# Side-chain replacements in a minibinder for glycine cleavage system H protein

The target is the glycine cleavage system H protein from Metamycoplasmataceae.

Target sequence: MKKFANYLIVEKENNDYIVSMSPELQDDIGSVWYLKLHEEKSDVSAGEVIIDLEASKTIASIKVPLSGKIIEWNKEAVETPKDLSSASRDKNWLVKMTNVDPKEFENLEDY

Starting binder sequence: QQFDLEKVMEYYKTVEEQKAFLKRRVKRLKEDSDLEEVKEQIEIWEEYAEKTKSKEIADMVREQIEILKKYVEENQ

The predicted pose of the binder on its target:
Amino acid sequence: MKKFANYLIVEKENNDYIVSMSPELQDDIGSVWYLKLHEEKSDVSAGEVIIDLEASKTIASIKVPLSGKIIEWNKEAVETPKDLSSASRDKNWLVKMTNVDPKEFENLEDY
Amino acid sequence: QQFDLEKVMEYYKTVEEQKAFLKRRVKRLKEDSDLEEVKEQIEIWEEYAEKTKSKEIADMVREQIEILKKYVEENQ
């Protein structure tokens, strides 16, 4: 089951939630060539900026779509920003979250 | 599909961040853009430099414009 929020795709994996680039966001901003991870953030509220992206058409702020705790960042994308422009979920994922209220996830728009 | 330099320069809060962005963008333009696109960016950046009230920012942008102009000259 895929959910859509803030131009991002959210998927539940066991007790965790994976937040990824969407094709819609990728089309809007163009090819990603630089990103900054706000790695100092751990416990976040929905709407907080967690990643800055620079792409061929513009820049974008990634706002986390769910409140919870960020437990993993796609640090490989910092070295290879074009991964975020890929169609492969293995490359275009952004963060993994836990401590998310399941009702908050279920209330997101279906993708 | 226009690149919005004003938005970016408002997004970054310090001169250091703005300069770093311009350098990254210059590198990317040289790597991934045809010369017509680079010439278009030069015009956009010149207009921005002319309109900005900060001499420091204008000079910083013009420095990067000159790098792009040399690139165009060398590749025509």

Every structure here is computed, and every statement about binding is inferred from those structures rather than measured.

## Round 1: E47R

The replacement E47R, in helix 3 of the binder, is predicted to be harmless but brings no gain. Neither glutamate nor arginine keeps a contact with the target here, which may be why a full reversal of charge matters so little. The starting sequence remains the working design.

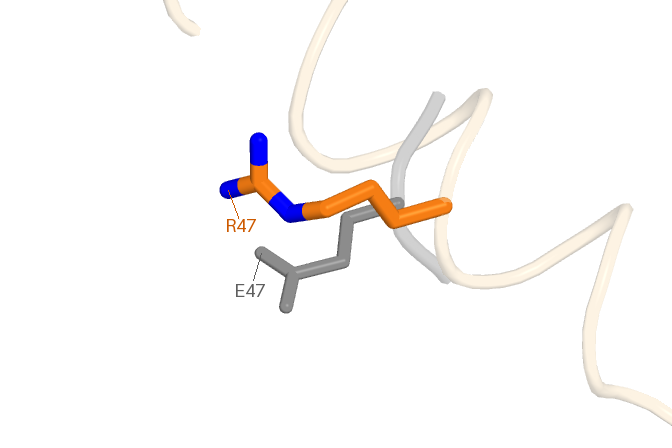
E47R is shown with the old side chain gray and the new one orange; target residues, blue in these close-ups, are too distant to appear here. Throughout, dashed lines are the polar contacts of just the one model drawn; the text goes by what most predictions agree on, which may be fewer bonds.

## Round 2: R28K

With R28K in helix 2, the binder is about as likely to bind as before, by the model. Arginine rests against target W33 and lies close to the like charge of target K82. Lysine keeps the packing and avoids that close approach, so the repulsion seems to cost little. The working design keeps R28.

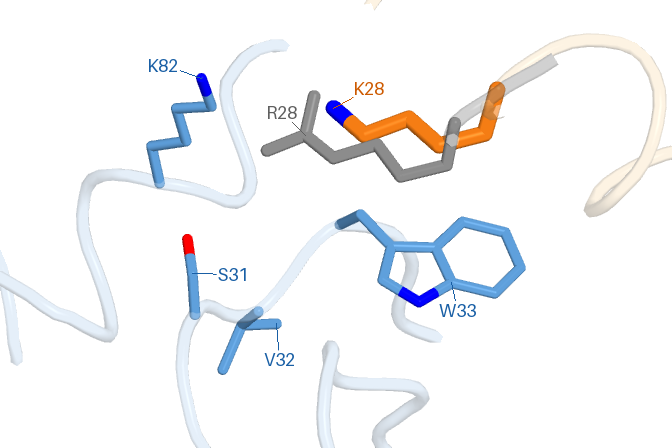
Binder replacement R28K is shown with target S31, V32, W33 and K82.

## Round 3: Q1E

Q1E, in the binder's N-terminal loop, is predicted to leave binding about the same. Glutamine lies against target K57. Glutamate could in principle pair with that lysine, but it forms no lasting contact, which suggests that this terminal position contributes little. Q1 stays.

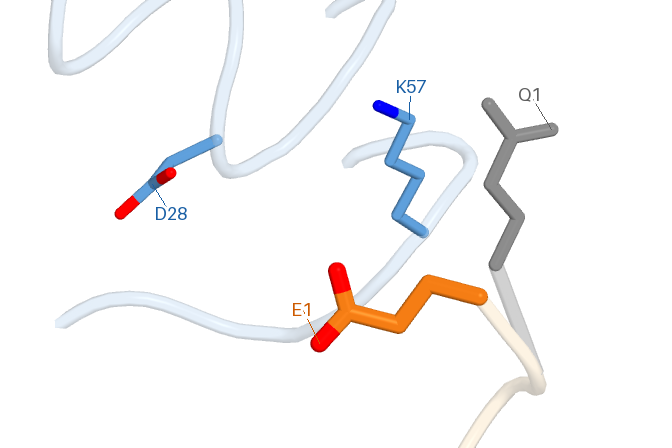
Binder replacement Q1E is shown with target D28 and K57.

## Round 4: Q1D, Y12R and R25F

Together, Q1D, Y12R and R25F are predicted to diminish binding. In the working design, Q1 touches target K57, Y12 in the loop after helix 1 hydrogen-bonds to target E54, and R25 in helix 2 lies against target W33. The variant cannot be placed reliably on the target, so its contacts are unknown. Round 3 makes the loss of the Q1 contact an unlikely cause, but no single replacement can be blamed, and none is kept.

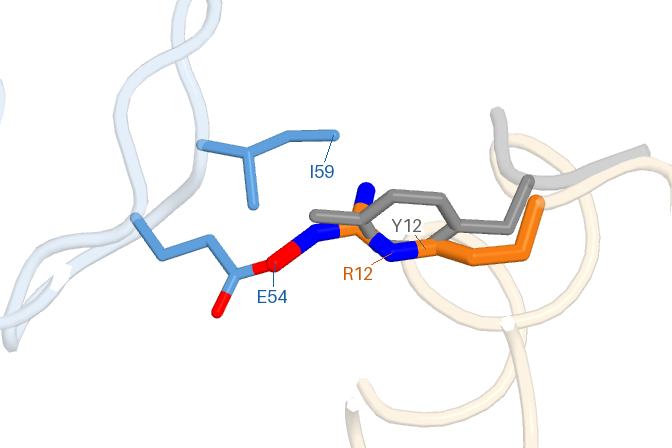
Binder replacement Y12R is shown with target E54 and I59.

## Round 5: Y11H, F21L and R24M

The combination of Y11H, F21L and R24M is predicted to be very harmful. Binder Y11, in helix 1, hydrogen-bonds to target D52 and S61 and packs against D52 and I59. In helix 2, binder F21 covers target W33 and E54, while binder R24 lies along target W33 and Y34 and forms a salt bridge with E54.

The model finds no trustworthy arrangement for the new complex. Shrinking the aromatic residues while removing a charge plausibly takes away too much of the hold on the target's strands. The working design is unchanged.

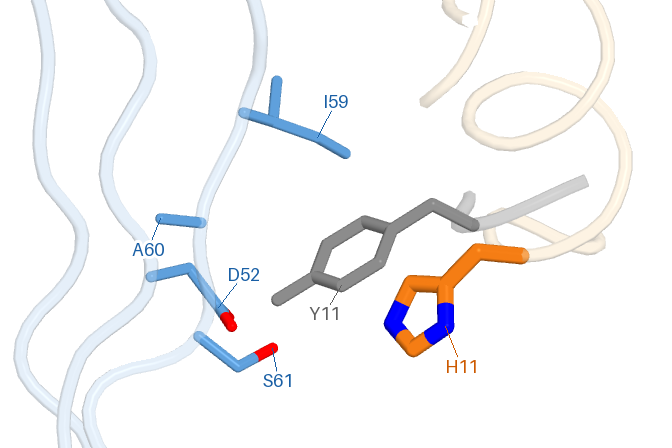
Y11H is shown with target D52, I59, A60 and S61, with the variant laid onto the earlier design's pose.

## Round 6: V8A, K30I and Q41E

The combination of V8A, K30I and Q41E is predicted to be very helpful. Binder position 8, in helix 1, packs against target I59 whether it holds valine or alanine. Positions 30 and 41, in helices 2 and 3, have no stable contact with the target before or after.

Contacts shift along helix 2. Binder R25 gains a hydrogen bond to the backbone of target A55, and binder L29 meets target W33, while binder F21 and R24 leave that ring. A smaller residue at position 8 may let the binder settle differently against the target, although the gain cannot be assigned to one replacement. All three enter the working design.

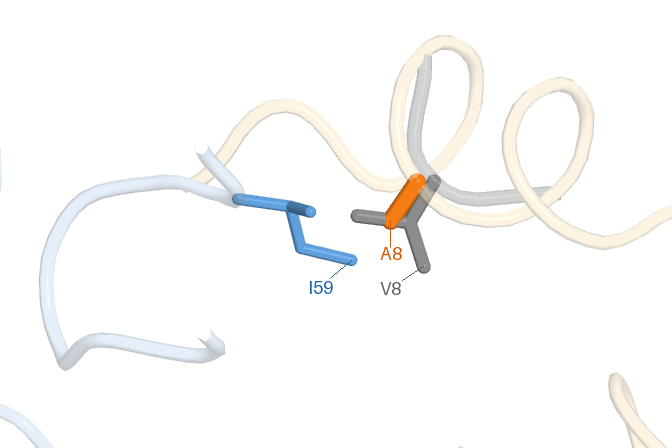
Binder replacement V8A is shown with target I59.

## Round 7: R28F

R28F is predicted to neither boost nor diminish binding. In the new working design, R28 packs against target W33 and hydrogen-bonds to its backbone. Phenylalanine cannot make that bond, but it keeps the packing and also reaches target S56. Binder K7 gains a hydrogen bond to the backbone of target I59, and binder R24 returns to target W33 as binder L29 leaves it. These gains and losses may roughly cancel, and R28 is retained.

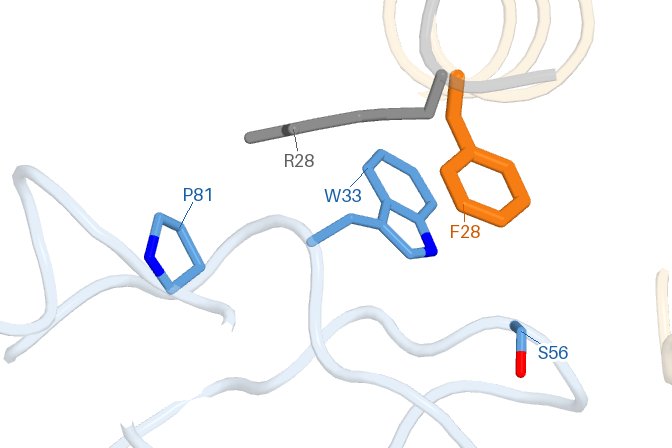
Binder replacement R28F is shown with target W33, S56 and P81.

## Round 8: Q2Y, R28L and V61T

A variant carrying Q2Y, R28L and V61T is much less likely to bind, by the model. Like phenylalanine, leucine at position 28 touches target W33 and S56 and gives up the backbone hydrogen bond. Binder F21 and R24 regain contact with target W33, and binder L29 loses it. Binder positions 2 and 61 stay out of the interface.

These contacts resemble those of round 7 and do not explain the large drop. A polar threonine could unsettle helix 4, or leucine could fit less well than a flat ring, but this round cannot separate the possibilities. The variant is set aside.

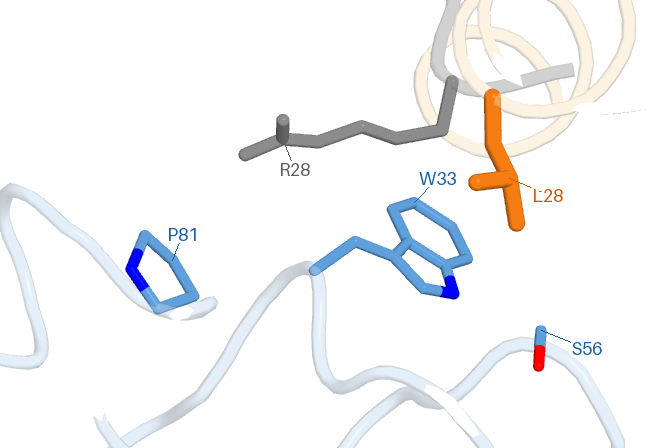
Binder replacement R28L is shown with target W33, S56 and P81.

## Round 9: F21A

On its own, F21A is predicted to diminish binding sharply. The phenylalanine ring in helix 2 spans target E54 and I59, whereas alanine only grazes E54. Binder R25 also loses its hydrogen bonds to the backbone of target A55 and S56, and binder F3 trades target K57 for W33.

New contacts, from binder K7 to the backbone of target I59 and from binder Y12 to target E54, do not make up the difference. The ring appears both to fill space and to help hold the binder where R25 can reach the target loop. F21 stays.

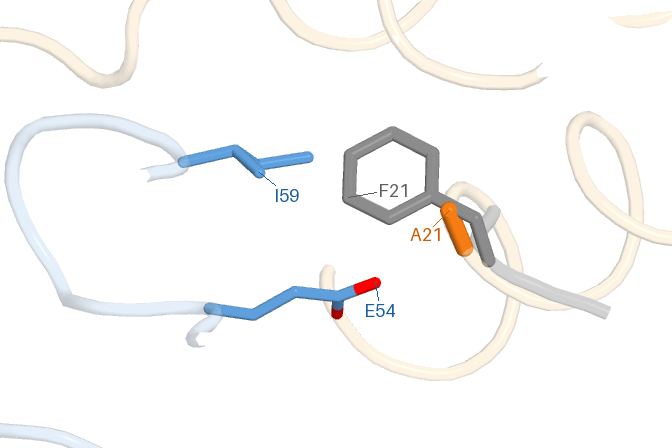
Binder replacement F21A is shown with target E54 and I59.

## Round 10: Y11R, F21N and R24M

Introducing Y11R, F21N and R24M makes the design far less likely to bind, by the model. In the working design, Y11 engages target D52 and I59, F21 covers target E54 and I59, and R24 touches target Y34 while pairing with E54. No dependable pose emerges for the variant. Arginine might seem a good partner for target D52, but there is no evidence that the pair forms. Losing the F21 ring probably contributes, given round 9, though the other replacements may add to the damage. None is carried forward.

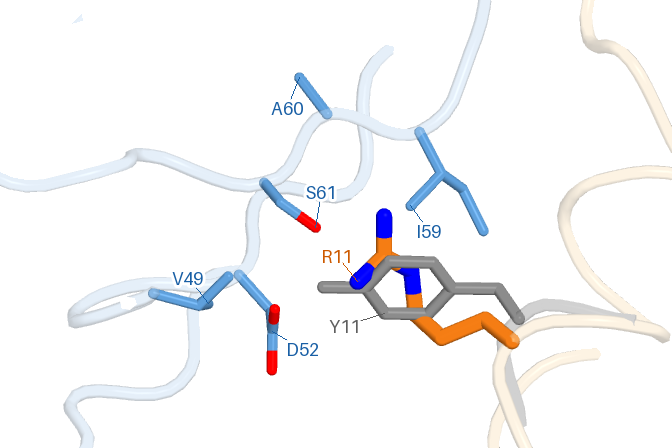
Y11R is shown with target V49, D52, I59, A60 and S61, with the variant superimposed on the earlier design's pose.

## Round 11: A8L

A8L is predicted to be strongly harmful. Leucine still packs against target I59, but binder F3 loses target T58, and binder R25 loses its hydrogen bond to the backbone of target A55. A larger hydrophobic side chain often improves packing when there is a cavity to fill. Here it more likely acts as a wedge, keeping its own contact at the expense of others. The working design keeps A8.

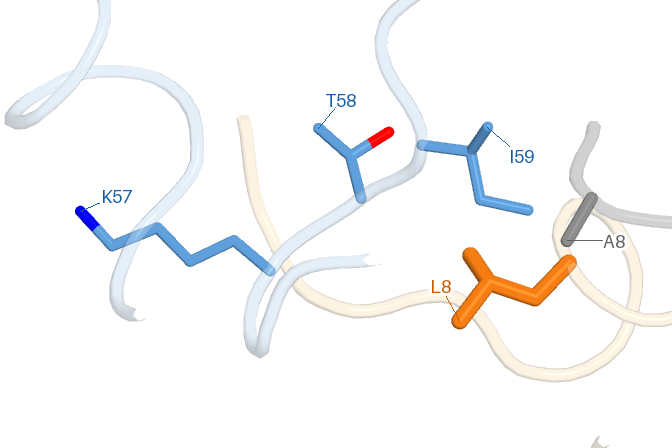
Binder replacement A8L is shown with target K57, T58 and I59.

## Round 12: F3D, A8M and S33I

F3D, A8M and S33I are together predicted to diminish binding greatly. Binder F3, in the N-terminal loop, lies against target K57 and T58, and aspartate holds on to neither despite the lysine's opposite charge. Methionine at position 8 extends beyond target I59 to those same residues. Binder S33, in the loop after helix 2, only brushes target W33, and isoleucine makes no persistent contact.

As with A8L, binder R25 loses its bond to the backbone of target A55. Excess bulk at position 8 and the missing F3 ring are both plausible causes. The working design stays as it is.

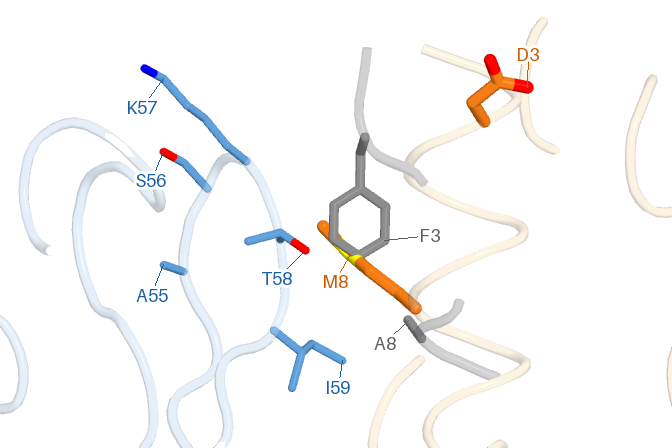
Binder replacements A8M and F3D are shown with target A55, S56, K57, T58 and I59.

## Round 13: Q2W, R25F and D32L

With Q2W, R25F and D32L, the binder is much less likely to bind, by the model. Binder R25 packs against target W33 and donates hydrogen bonds to the backbone of target A55 and S56. Phenylalanine can supply only the packing. Binder W2 just skims target S56, and L32 gives up the faint contact that D32 has with target W33. Binder L29 also leaves that ring, while binder Y12 gains packing against target E54.

The lost backbone bonds are a reasonable explanation, although R25F is not tested alone. All three replacements are dropped.

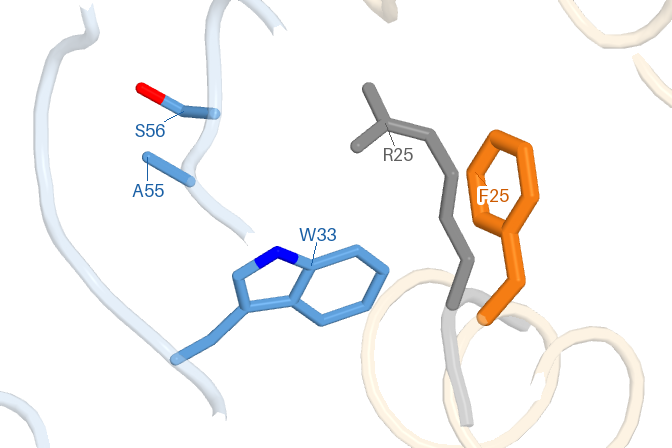
Binder replacement R25F is shown with target W33, A55 and S56.

## Round 14: I44Q

I44Q, in helix 3, is predicted to boost binding. Neither side chain keeps a contact with the target, but binder D32 now packs against target W33. A change in helix 3 might adjust how the end of helix 2 sits, though the contacts do not establish a mechanism. Q44 joins the working design.

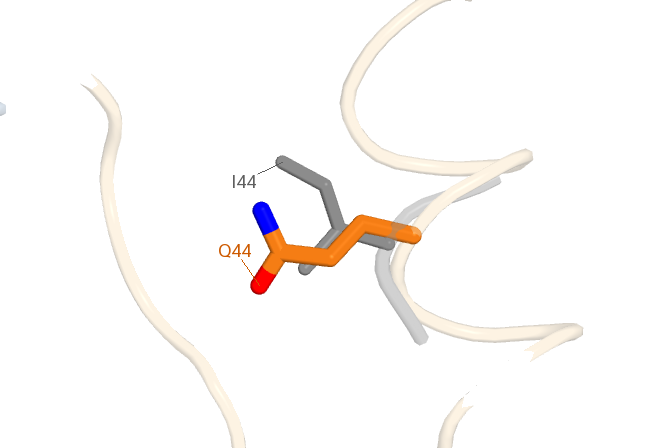
Binder replacement I44Q is shown, with no target residue near enough to be drawn.

## Round 15: D32E

The replacement D32E, at the end of helix 2, is predicted to be helpful. In the current working design, D32 packs against target W33 and forms a salt bridge with target K82, and glutamate does the same. Since the partners are unchanged, any explanation rests on geometry: an extra methylene group may let the carboxylate reach the lysine more easily while the chain lies on the ring. E32 is carried forward.

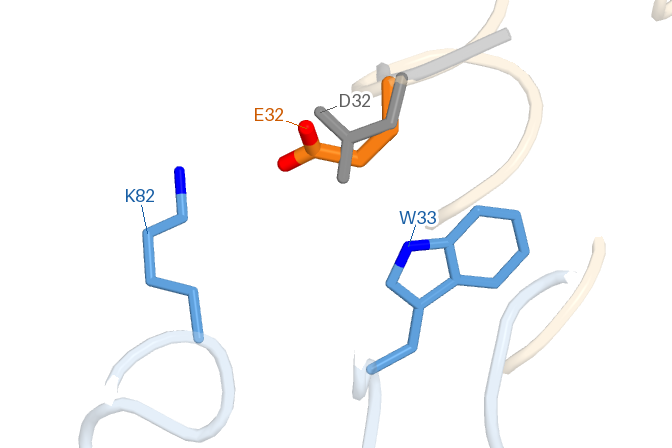
Binder replacement D32E is shown with target W33 and K82.

## Round 16: R28I

R28I leaves the design far less likely to bind, by the model. Isoleucine still touches target W33 but cannot hydrogen-bond to its backbone, and binder L29 loses the ring. Those losses alone are an unlikely explanation, because R28F shares them and is tolerated. Here, however, binder R25 also loses its bonds to the backbone of target A55 and S56. A short, branched side chain may fit beside the tryptophan poorly enough to disturb the neighboring helical turn. R28 stays.

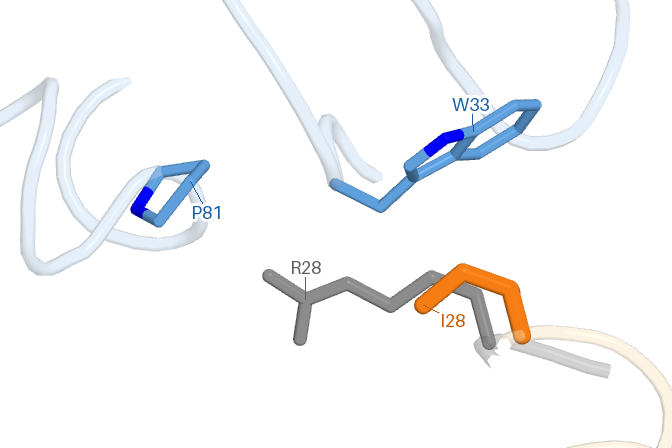
Binder replacement R28I is shown with target W33 and P81.

## Round 17: R24H

R24H, in helix 2, is predicted to be harmless, with no clear benefit. Histidine keeps the packing against target Y34 and exchanges the salt bridge to target E54 for a hydrogen bond. A salt bridge therefore seems unnecessary if the side chain can still meet the tyrosine and offer the glutamate a polar partner. The working design retains R24.

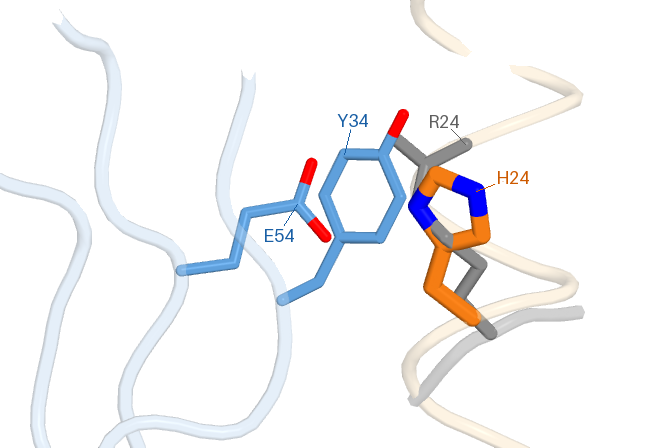
Binder replacement R24H is shown with target Y34 and E54.

## Round 18: F21W

F21W is predicted to be very harmful. Tryptophan stays against target E54 but loses target I59. Binder A8 also parts from that isoleucine, and binder R25 loses its bonds to the backbone of target A55 and S56. Both alanine and tryptophan at position 21 thus disrupt the same loop contacts, suggesting a space closely matched to phenylalanine. F21 is kept.

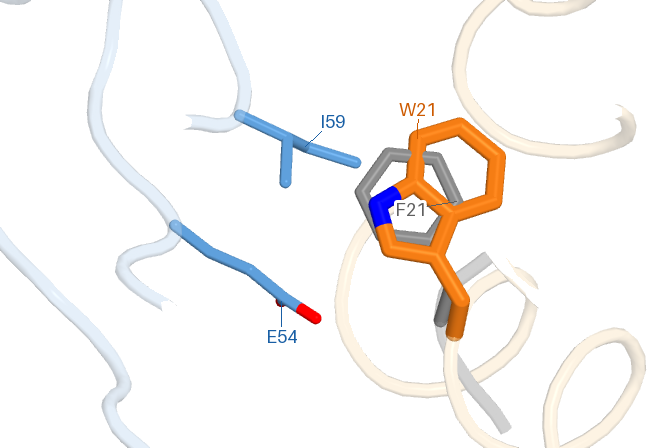
Binder replacement F21W is shown with target E54 and I59.

## Round 19: A8Q

A8Q is predicted to diminish binding by a wide margin. Alanine touches only target I59, whereas glutamine packs against target T58 and I59 and hydrogen-bonds to T58 and the backbone of I59. These added contacts do not explain the loss. Crowding would fit the other variants at this position, and partly burying an amide may add a cost of its own. A8 stays.

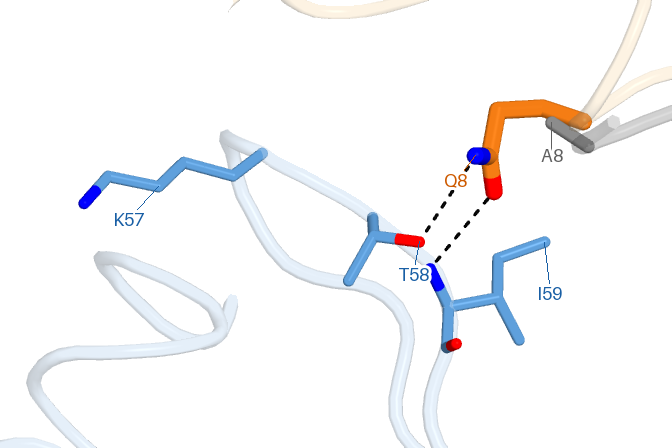
Binder replacement A8Q is shown with target K57, T58 and I59.

## The final design: V8A, K30I, D32E, Q41E and I44Q

The best design of the series is the working design from round 15, carrying V8A, K30I, D32E, Q41E and I44Q. By the model, it is far more likely to bind than the starting design, and its interface is predicted with confidence.

Final binder sequence: QQFDLEKAMEYYKTVEEQKAFLKRRVKRLIEESDLEEVKEEIEQWEEYAEKTKSKEIADMVREQIEILKKYVEENQ

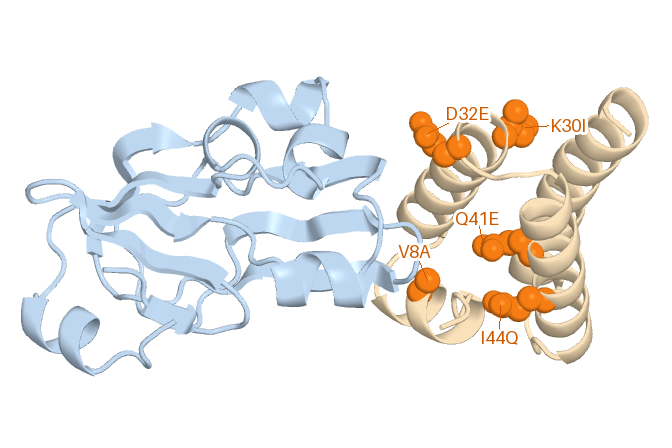
The final complex is shown with the target pale blue, the binder pale orange and the side chains that differ from the start as orange spheres.

## What the target wants from a binder

Around target I59, the predictions favor a small residue among aromatic ones. Binder A8, Y11, Y12 and F21 all meet this isoleucine, and binder F3 covers neighboring target K57 and T58. The tyrosines also supply hydrogen bonds, Y11 to target D52 and S61 and Y12 to target E54. The evidence is clearest for alanine at position 8 and phenylalanine at 21, since positions 3, 11 and 12 are changed only in combinations.

Around target W33, the predictions favor long side chains on helix 2 that combine packing with polar contacts. Binder R25, R28, L29 and E32 gather on the ring. R25 also bonds to the backbone of target A55 and S56, and glutamate is preferred to aspartate at position 32, opposite target K82. Position 28 accepts arginine, lysine or phenylalanine in the designs where each is tried. Position 24 accepts arginine or histidine against target Y34 and E54.

The predictions argue against enlarging position 8, putting alanine or tryptophan at 21, and placing isoleucine, or possibly leucine, at 28. They also disfavor the variants that pull binder R25 away from the target loop. A replacement can keep or even add contacts of its own and still lower predicted binding, so it is best judged by how the whole interface fits around it.